The target was a SnoaL-like polyketide cyclase from Actinomycetota.

Target sequence: MSDMGSGDRLDFDRTIHPDAINREAATEPSACRGRGPAAFWASAQWLRSAFPQVRHEVNHVVTESDLVVIHATMSGTHEGPFVLYGPDGEVRQAFAPTHKRFAVDQTHWFRMAQGLVVEHWASRDDMGMAEQLGWVPPSPMYLVRCARARRRAAAESRAQRDR

Starting minibinder sequence: MDPMTAYVNQFIKREARKALRKAKKTGSKKEVEKTKKFFLFQYLLFLDVFVPDPELAKELLKEFKELLAKY

Predicted structure:
């Protein structure tokens, strides 16, 4: 089973098909939306930018034909900004770090071919995660912090593109 | 509109109604106006953080101003 929440880059090259699609990357950085191990690696690094010690604890593994379905608990601490991106790669939203811990269950679906991941999608508890992280209901002060975080992330994104 | 944004939108509307009813019971027009300004500011922040679509944000702001106008 591939560990999509951790591991080094060589593990991704060995488990992810060069043409693999991550269907969950639509709100992630543009680098996460390509095909293959590099895109999956970029998604893992993006997640760690908000939750540096993120963990996935596998609870159940179910297989059927070419599908591997993993029920796991994702946990971590909100130590960096959680940044979401629009279709053109622009920063769209940011949630300032709250330093709260979270633990939510997720179900990850992997389509396999010849022992490699060729497709990934997930069912997530995003509202439960948002509640645990203190995003909802937001205080007025937290809203100000998020607005500032978004402006900072957008400025950093522009600086990278200008290089 | 995604479920998280919808939840926060309804939450702020409920808090605003609650606070405005309380302010109105004081009989102070100043207290009602202060409360309206506070919640308008909070709502503008909510739109900035949660509603990147400018057309949806305009519709939501109009509806929120109509809510405030009832008090």

Every structure and every judgment of binding here came from computation, not from experiment.

## Mutant 1: P52F

Binder P52, a loop residue resting against target R92, was changed to phenylalanine. The modelled interface improved greatly, and this mutant became the current lead. F52 lay against both R92 and Q93 on a target strand, while binder M4 gained a contact with target W135. The broad ring probably covered the aliphatic parts of these long polar side chains better than proline could.

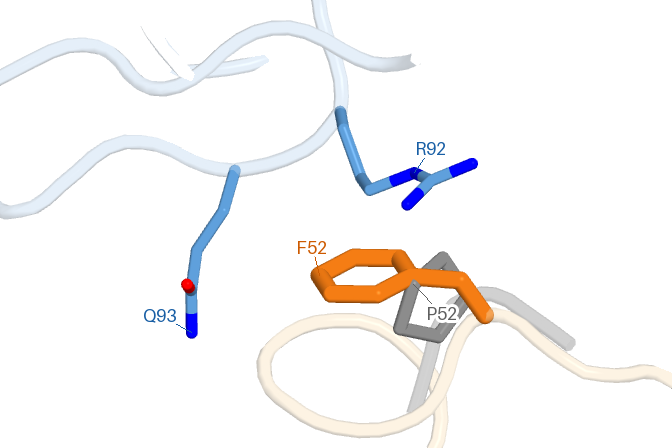
P52F beside target R92 and Q93, with the old side chain in gray, the new one in orange and target residues in blue. In every panel, a dashed line is a polar contact in that particular model; the discussion ignores those that don't recur across predictions.

## Mutant 2: D48E

In the binder's second helix, D48E lengthened an acid that formed a salt bridge with target R150. The mutant scored about level with the current lead and was not kept. E48 retained that bridge, added another to target R151 and touched target A147. The cost of ordering a more flexible side chain may have offset the added contacts.

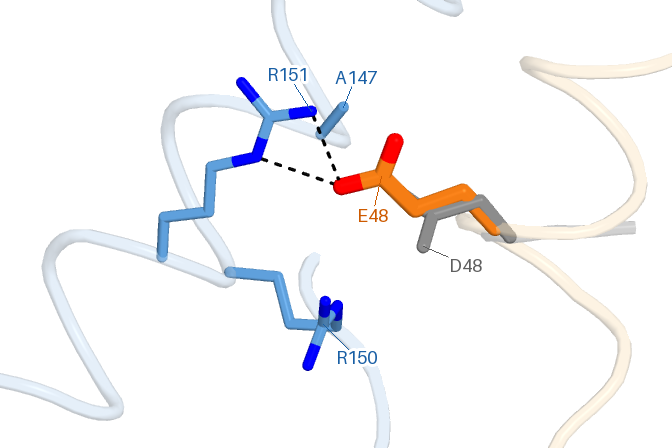
D48E with target A147, R150 and R151.

## Mutant 3: F52E

F52E put an acid in place of the binder's loop ring, which covered target R92 and Q93. The result was a far poorer predicted binder than the current lead. E52 still touched both residues but formed no salt bridge with the arginine. Elsewhere, binder M4 lost target F95 and binder V49 lost target A147, although binder F50 gained target V136 and P138. This site seemed to favor a flat nonpolar surface over a complementary charge.

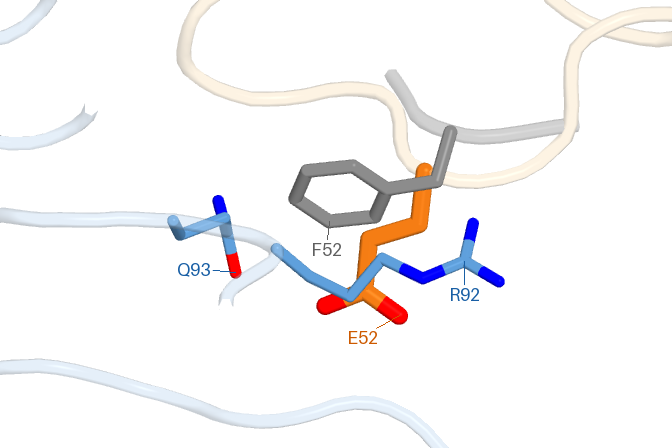
F52E with target R92 and Q93.

## Mutant 4: T26S and F52P

T26S altered a residue of the binder's first helix that had no consistent target contact, and F52P restored proline beside target R92 and Q93. The pair scored far below the current lead. S26 made no lasting contact either; P52 touched both strand residues, but binder M4 lost target W135. Removal of the ring was the likely cause, since it reversed the first mutation.

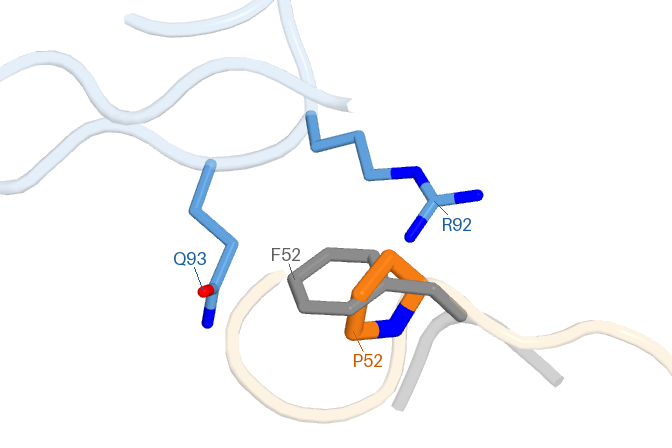
F52P with target R92 and Q93.

## Mutant 5: M4L and F52M

M4L changed a first-helix binder residue nestled among target F95, M127, A130, W135 and V136, while F52M replaced the ring on target R92 and Q93. The modelled interface deteriorated sharply. M52 kept both neighbors, but L4 no longer reached target F95 or W135. Branched leucine may have lacked methionine's reach toward these aromatics, though its effect could not be separated from the loss of F52.

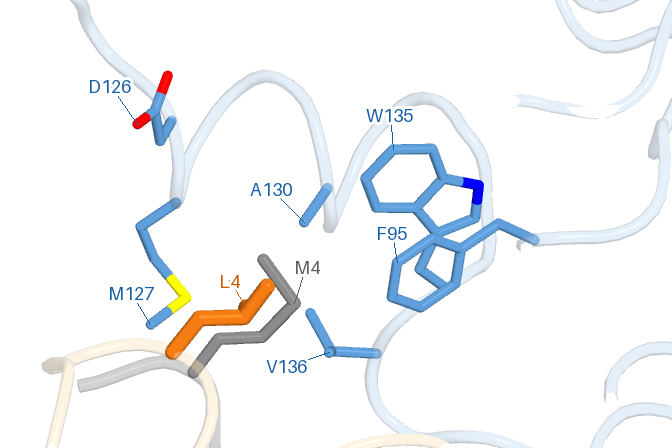
M4L among target F95, M127, A130, W135 and V136.

## Mutant 6: F50Y and F52P

F50Y added a hydroxyl to a second-helix binder ring touching target F95 and L143, and F52P again removed the ring beside target R92 and Q93. This mutant fell far below the current lead in the predictions. Y50 kept its contacts, reached target P138 and hydrogen-bonded to the backbone of target W135, while P52 still met both strand residues. Proline alone might have explained the decline, so the value of tyrosine remained unknown.

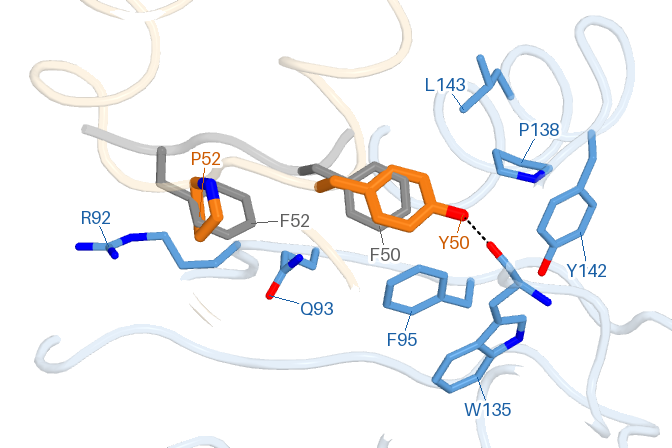
F50Y and F52P with target R92, Q93, F95, W135, P138 and L143.

## Mutant 7: Q42V and D48I

Two polar residues of the binder's second helix became nonpolar: Q42, which touched target P140, and D48, which paired with target R150. The mutant was a much poorer predicted binder, and it could not be placed reliably on the target. Isoleucine cannot form the salt bridge, and two β-branched residues may also have destabilized the helix.

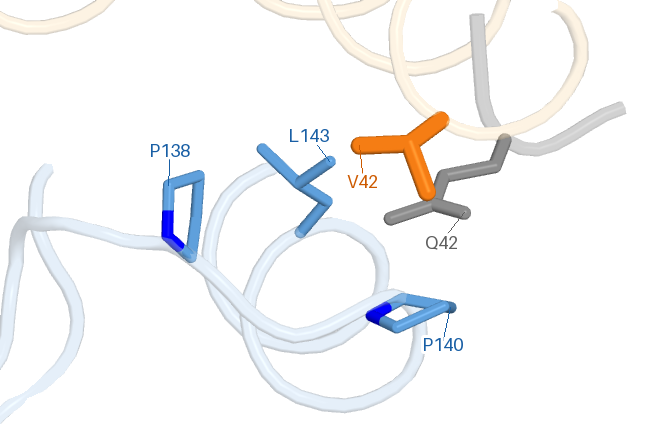
Q42V with target P138, P140 and L143.

## Mutant 8: F11L

F11L shrank a side chain in the binder's first helix that lay against target P137. It scored far below the current lead. L11 still touched P137, binder M4 lost target A130, and binder F50 gained target P138. These small shifts hardly explained so large a decline, but aromatic faces stack well on proline rings, and leucine may have kept the contact without that benefit.

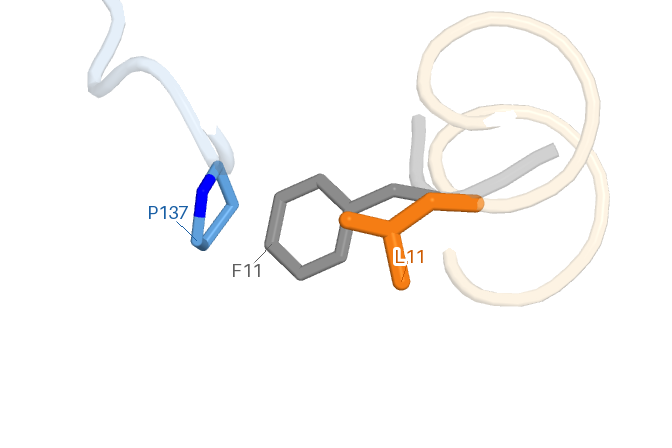
F11L against target P137.

## Mutant 9: L45F

Binder L45, in the second helix against target L143 and V144, was enlarged to phenylalanine. The modelled interface deteriorated severely, leaving no dependable bound arrangement to inspect. The rigid ring was plausibly too bulky for the space between the binder and target helices.

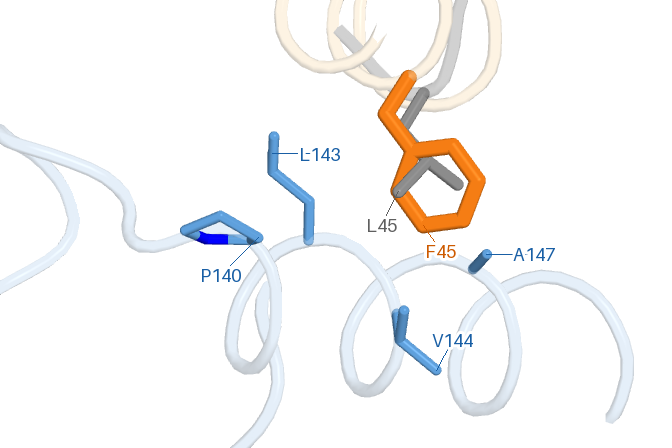
L45F with target P140, L143, V144 and A147.

## Mutant 10: L45V and F50M

L45V shortened the same binder leucine beside target L143 and V144, and F50M replaced the ring touching target F95 and L143. Together they gave a far poorer predicted binder whose position on the target was uncertain. Both mutations may have loosened the nonpolar cover around target L143, though neither was tested alone.

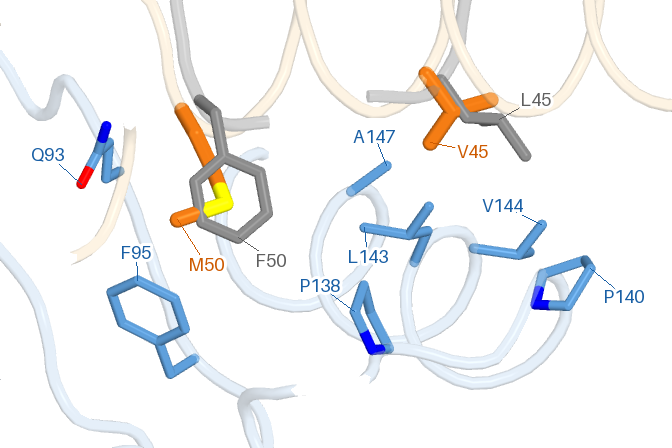
L45V and F50M with target F95, P140, L143, V144 and A147.

## Mutant 11: F46L

F46L changed a second-helix binder residue that only grazed target L143. The mutant scored below the current lead. L46 actually made fuller contact with L143, but other binder residues shifted: M4 lost target F95 and W135, V49 exchanged target A147 for F95, and F50 gained target V136 and P138. F46 may therefore have served mainly to hold neighboring side chains in place.

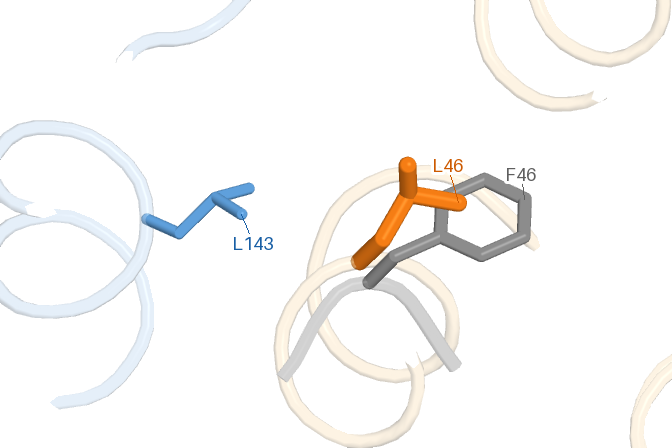
F46L beside target L143.

## Mutant 12: P3E and V8T

In the binder's first helix, P3E replaced a proline that brushed target M127, and V8T put a hydroxyl on a side chain touching target V136 and P138. The modelled interface improved, and both mutations joined P52F in the current lead. E3 settled against target M127, T8 kept only P138, and binder F50 gained target V136 and P138. Glutamate may have suited the start of the helix while reaching farther toward the target, but the gain could not be assigned to either mutation.

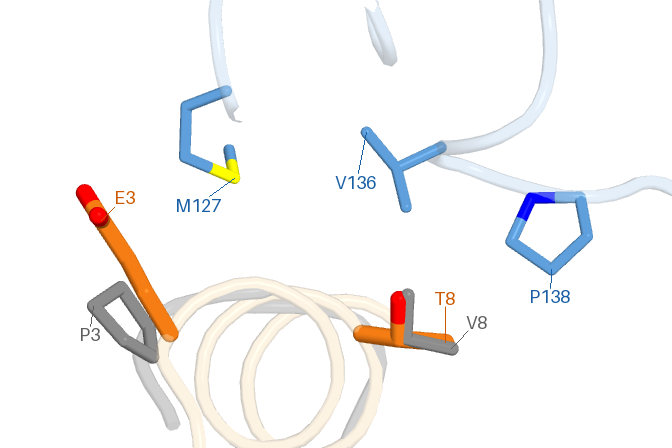
P3E and V8T with target M127, V136 and P138.

## Mutant 13: T8I and Q42L

Binder T8, on target P138, became isoleucine, and binder Q42, on target P140, became leucine. This was a much poorer predicted binder than the current lead. Both contacts persisted and I8 also reached target V136, but binder M4, Y7 and F50 lost target A130, P137 and V136, respectively. The larger residue at position 8 may have crowded its neighbors, although L42 could also have been responsible.

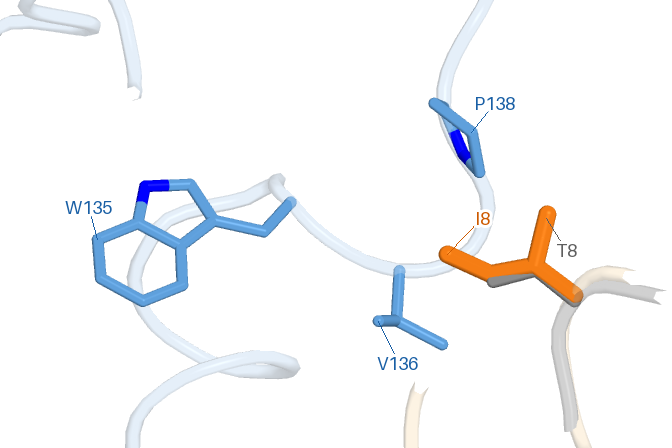
T8I with target W135, V136 and P138.

## Mutant 14: Q42Y

Q42Y placed an aromatic ring where the binder's glutamine had touched target P140. The mutant scored above the current lead and replaced it. Y42 lay against target P140 and L143 and hydrogen-bonded to the backbone of target P138. Binder D48 also gained a backbone hydrogen bond with target R150, while binder F50 lost target V136. Tyrosine probably suited this proline-rich stretch because its ring could cover nonpolar surface while its hydroxyl met an exposed carbonyl.

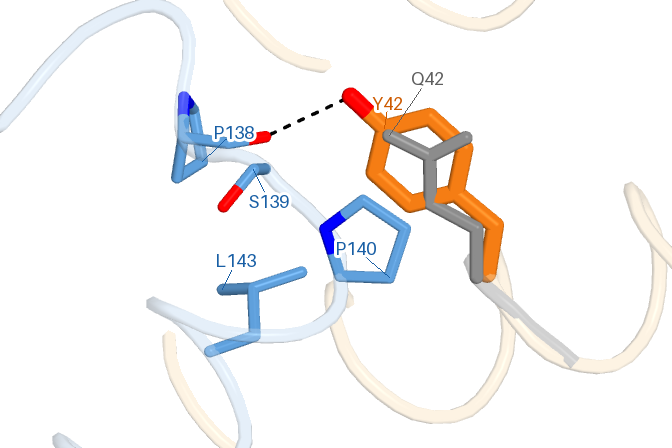
Q42Y with target P138, S139, P140 and L143.

## Mutant 15: F11I and F46E

F11I removed the binder ring on target P137, and F46E put a charge at the binder position that skimmed target L143. The modelled interface deteriorated greatly. I11 still touched P137, E46 only grazed target P138 and L143, and binder Y7 lost target P137. Lost stacking on proline and an acid in nonpolar surroundings were both plausible causes, in keeping with the earlier single mutations at these positions.

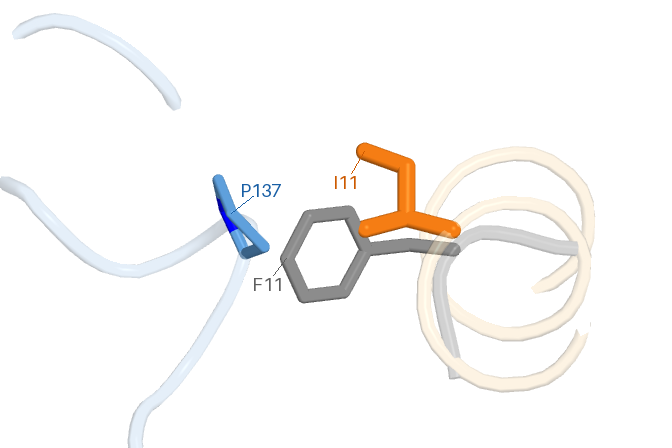
F11I against target P137.

## Mutant 16: Y7M and D48F

Y7M replaced a first-helix binder ring spanning target M127, V136 and P137, while D48F removed the acid that held target R150 through a salt bridge and a backbone hydrogen bond. The mutant scored far below the current lead and yielded no trustworthy complex. Giving up an anchor on each helix probably explained this, though their separate costs were unknown.

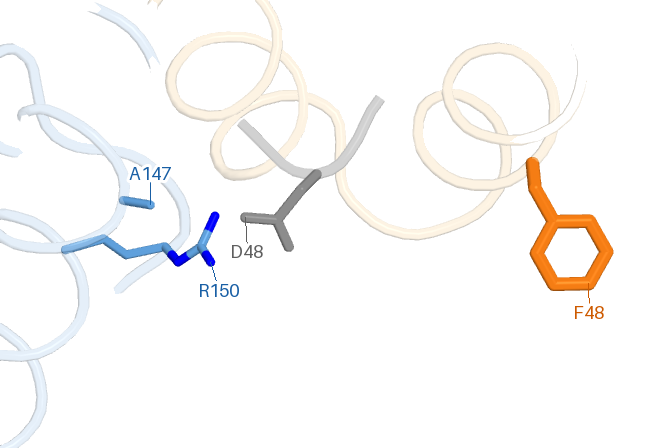
D48F, overlaid on the earlier design's pose, with target A147 and R150.

## Mutant 17: F11M and Y42H

Binder F11, on target P137, became methionine, and binder Y42, which engaged target P138, P140 and L143, became histidine. The outcome was a poorer predicted binder, so the current lead stood. H42 kept the backbone hydrogen bond and the P140 contact but lost L143. M11 scarcely reached target P137, and binder Y7 lost it. Thinner packing at either site could have accounted for the decline.

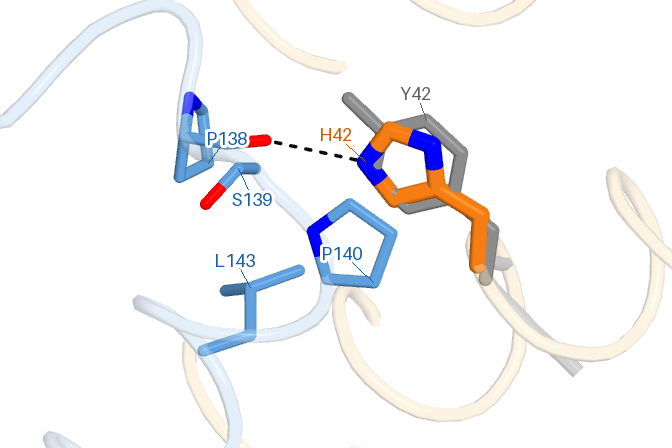
Y42H with target P138, S139, P140 and L143.

## The final design and the target's preferences

The best design was mutant 14, which carried P3E, V8T, Q42Y and P52F and was a far better predicted binder than the starting design.

Final sequence: MDEMTAYTNQFIKREARKALRKAKKTGSKKEVEKTKKFFLFYYLLFLDVFVFDPELAKELLKEFKELLAKY

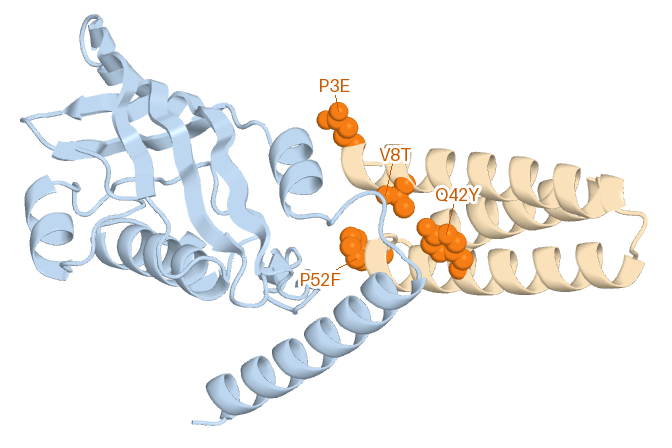
The final complex, with the target in pale blue, the binder in pale orange and side chains that differ from the start as orange spheres.

The predictions favored a closely fitted, mostly nonpolar binder face over the target's W135 to P138 loop and the helix after it. The clearest preferences were for aromatic binder residues: phenylalanine at 52 over target R92 and Q93, phenylalanine at 11 on target P137, and tyrosine at 42 for packing and a hydrogen bond to the backbone of target P138.

Around these, the favored design kept binder M4 reaching target F95 and W135, Y7 across target M127, V136 and P137, and L45, V49 and F50 around target L143, with F46 as a likely support. An acid at binder position 48 paired with target R150, and aspartate and glutamate served about equally. Binder E3 and T8 were favored as a pair.

The predictions argued against an acid or proline at binder position 52, a bulky ring at 45, and leucine in place of the rings at 11 and 46. Nonpolar residues at 48 and aliphatic ones at 42 also fared poorly, though only in double mutants. An added salt bridge or a fuller local contact did not by itself make a better predicted binder.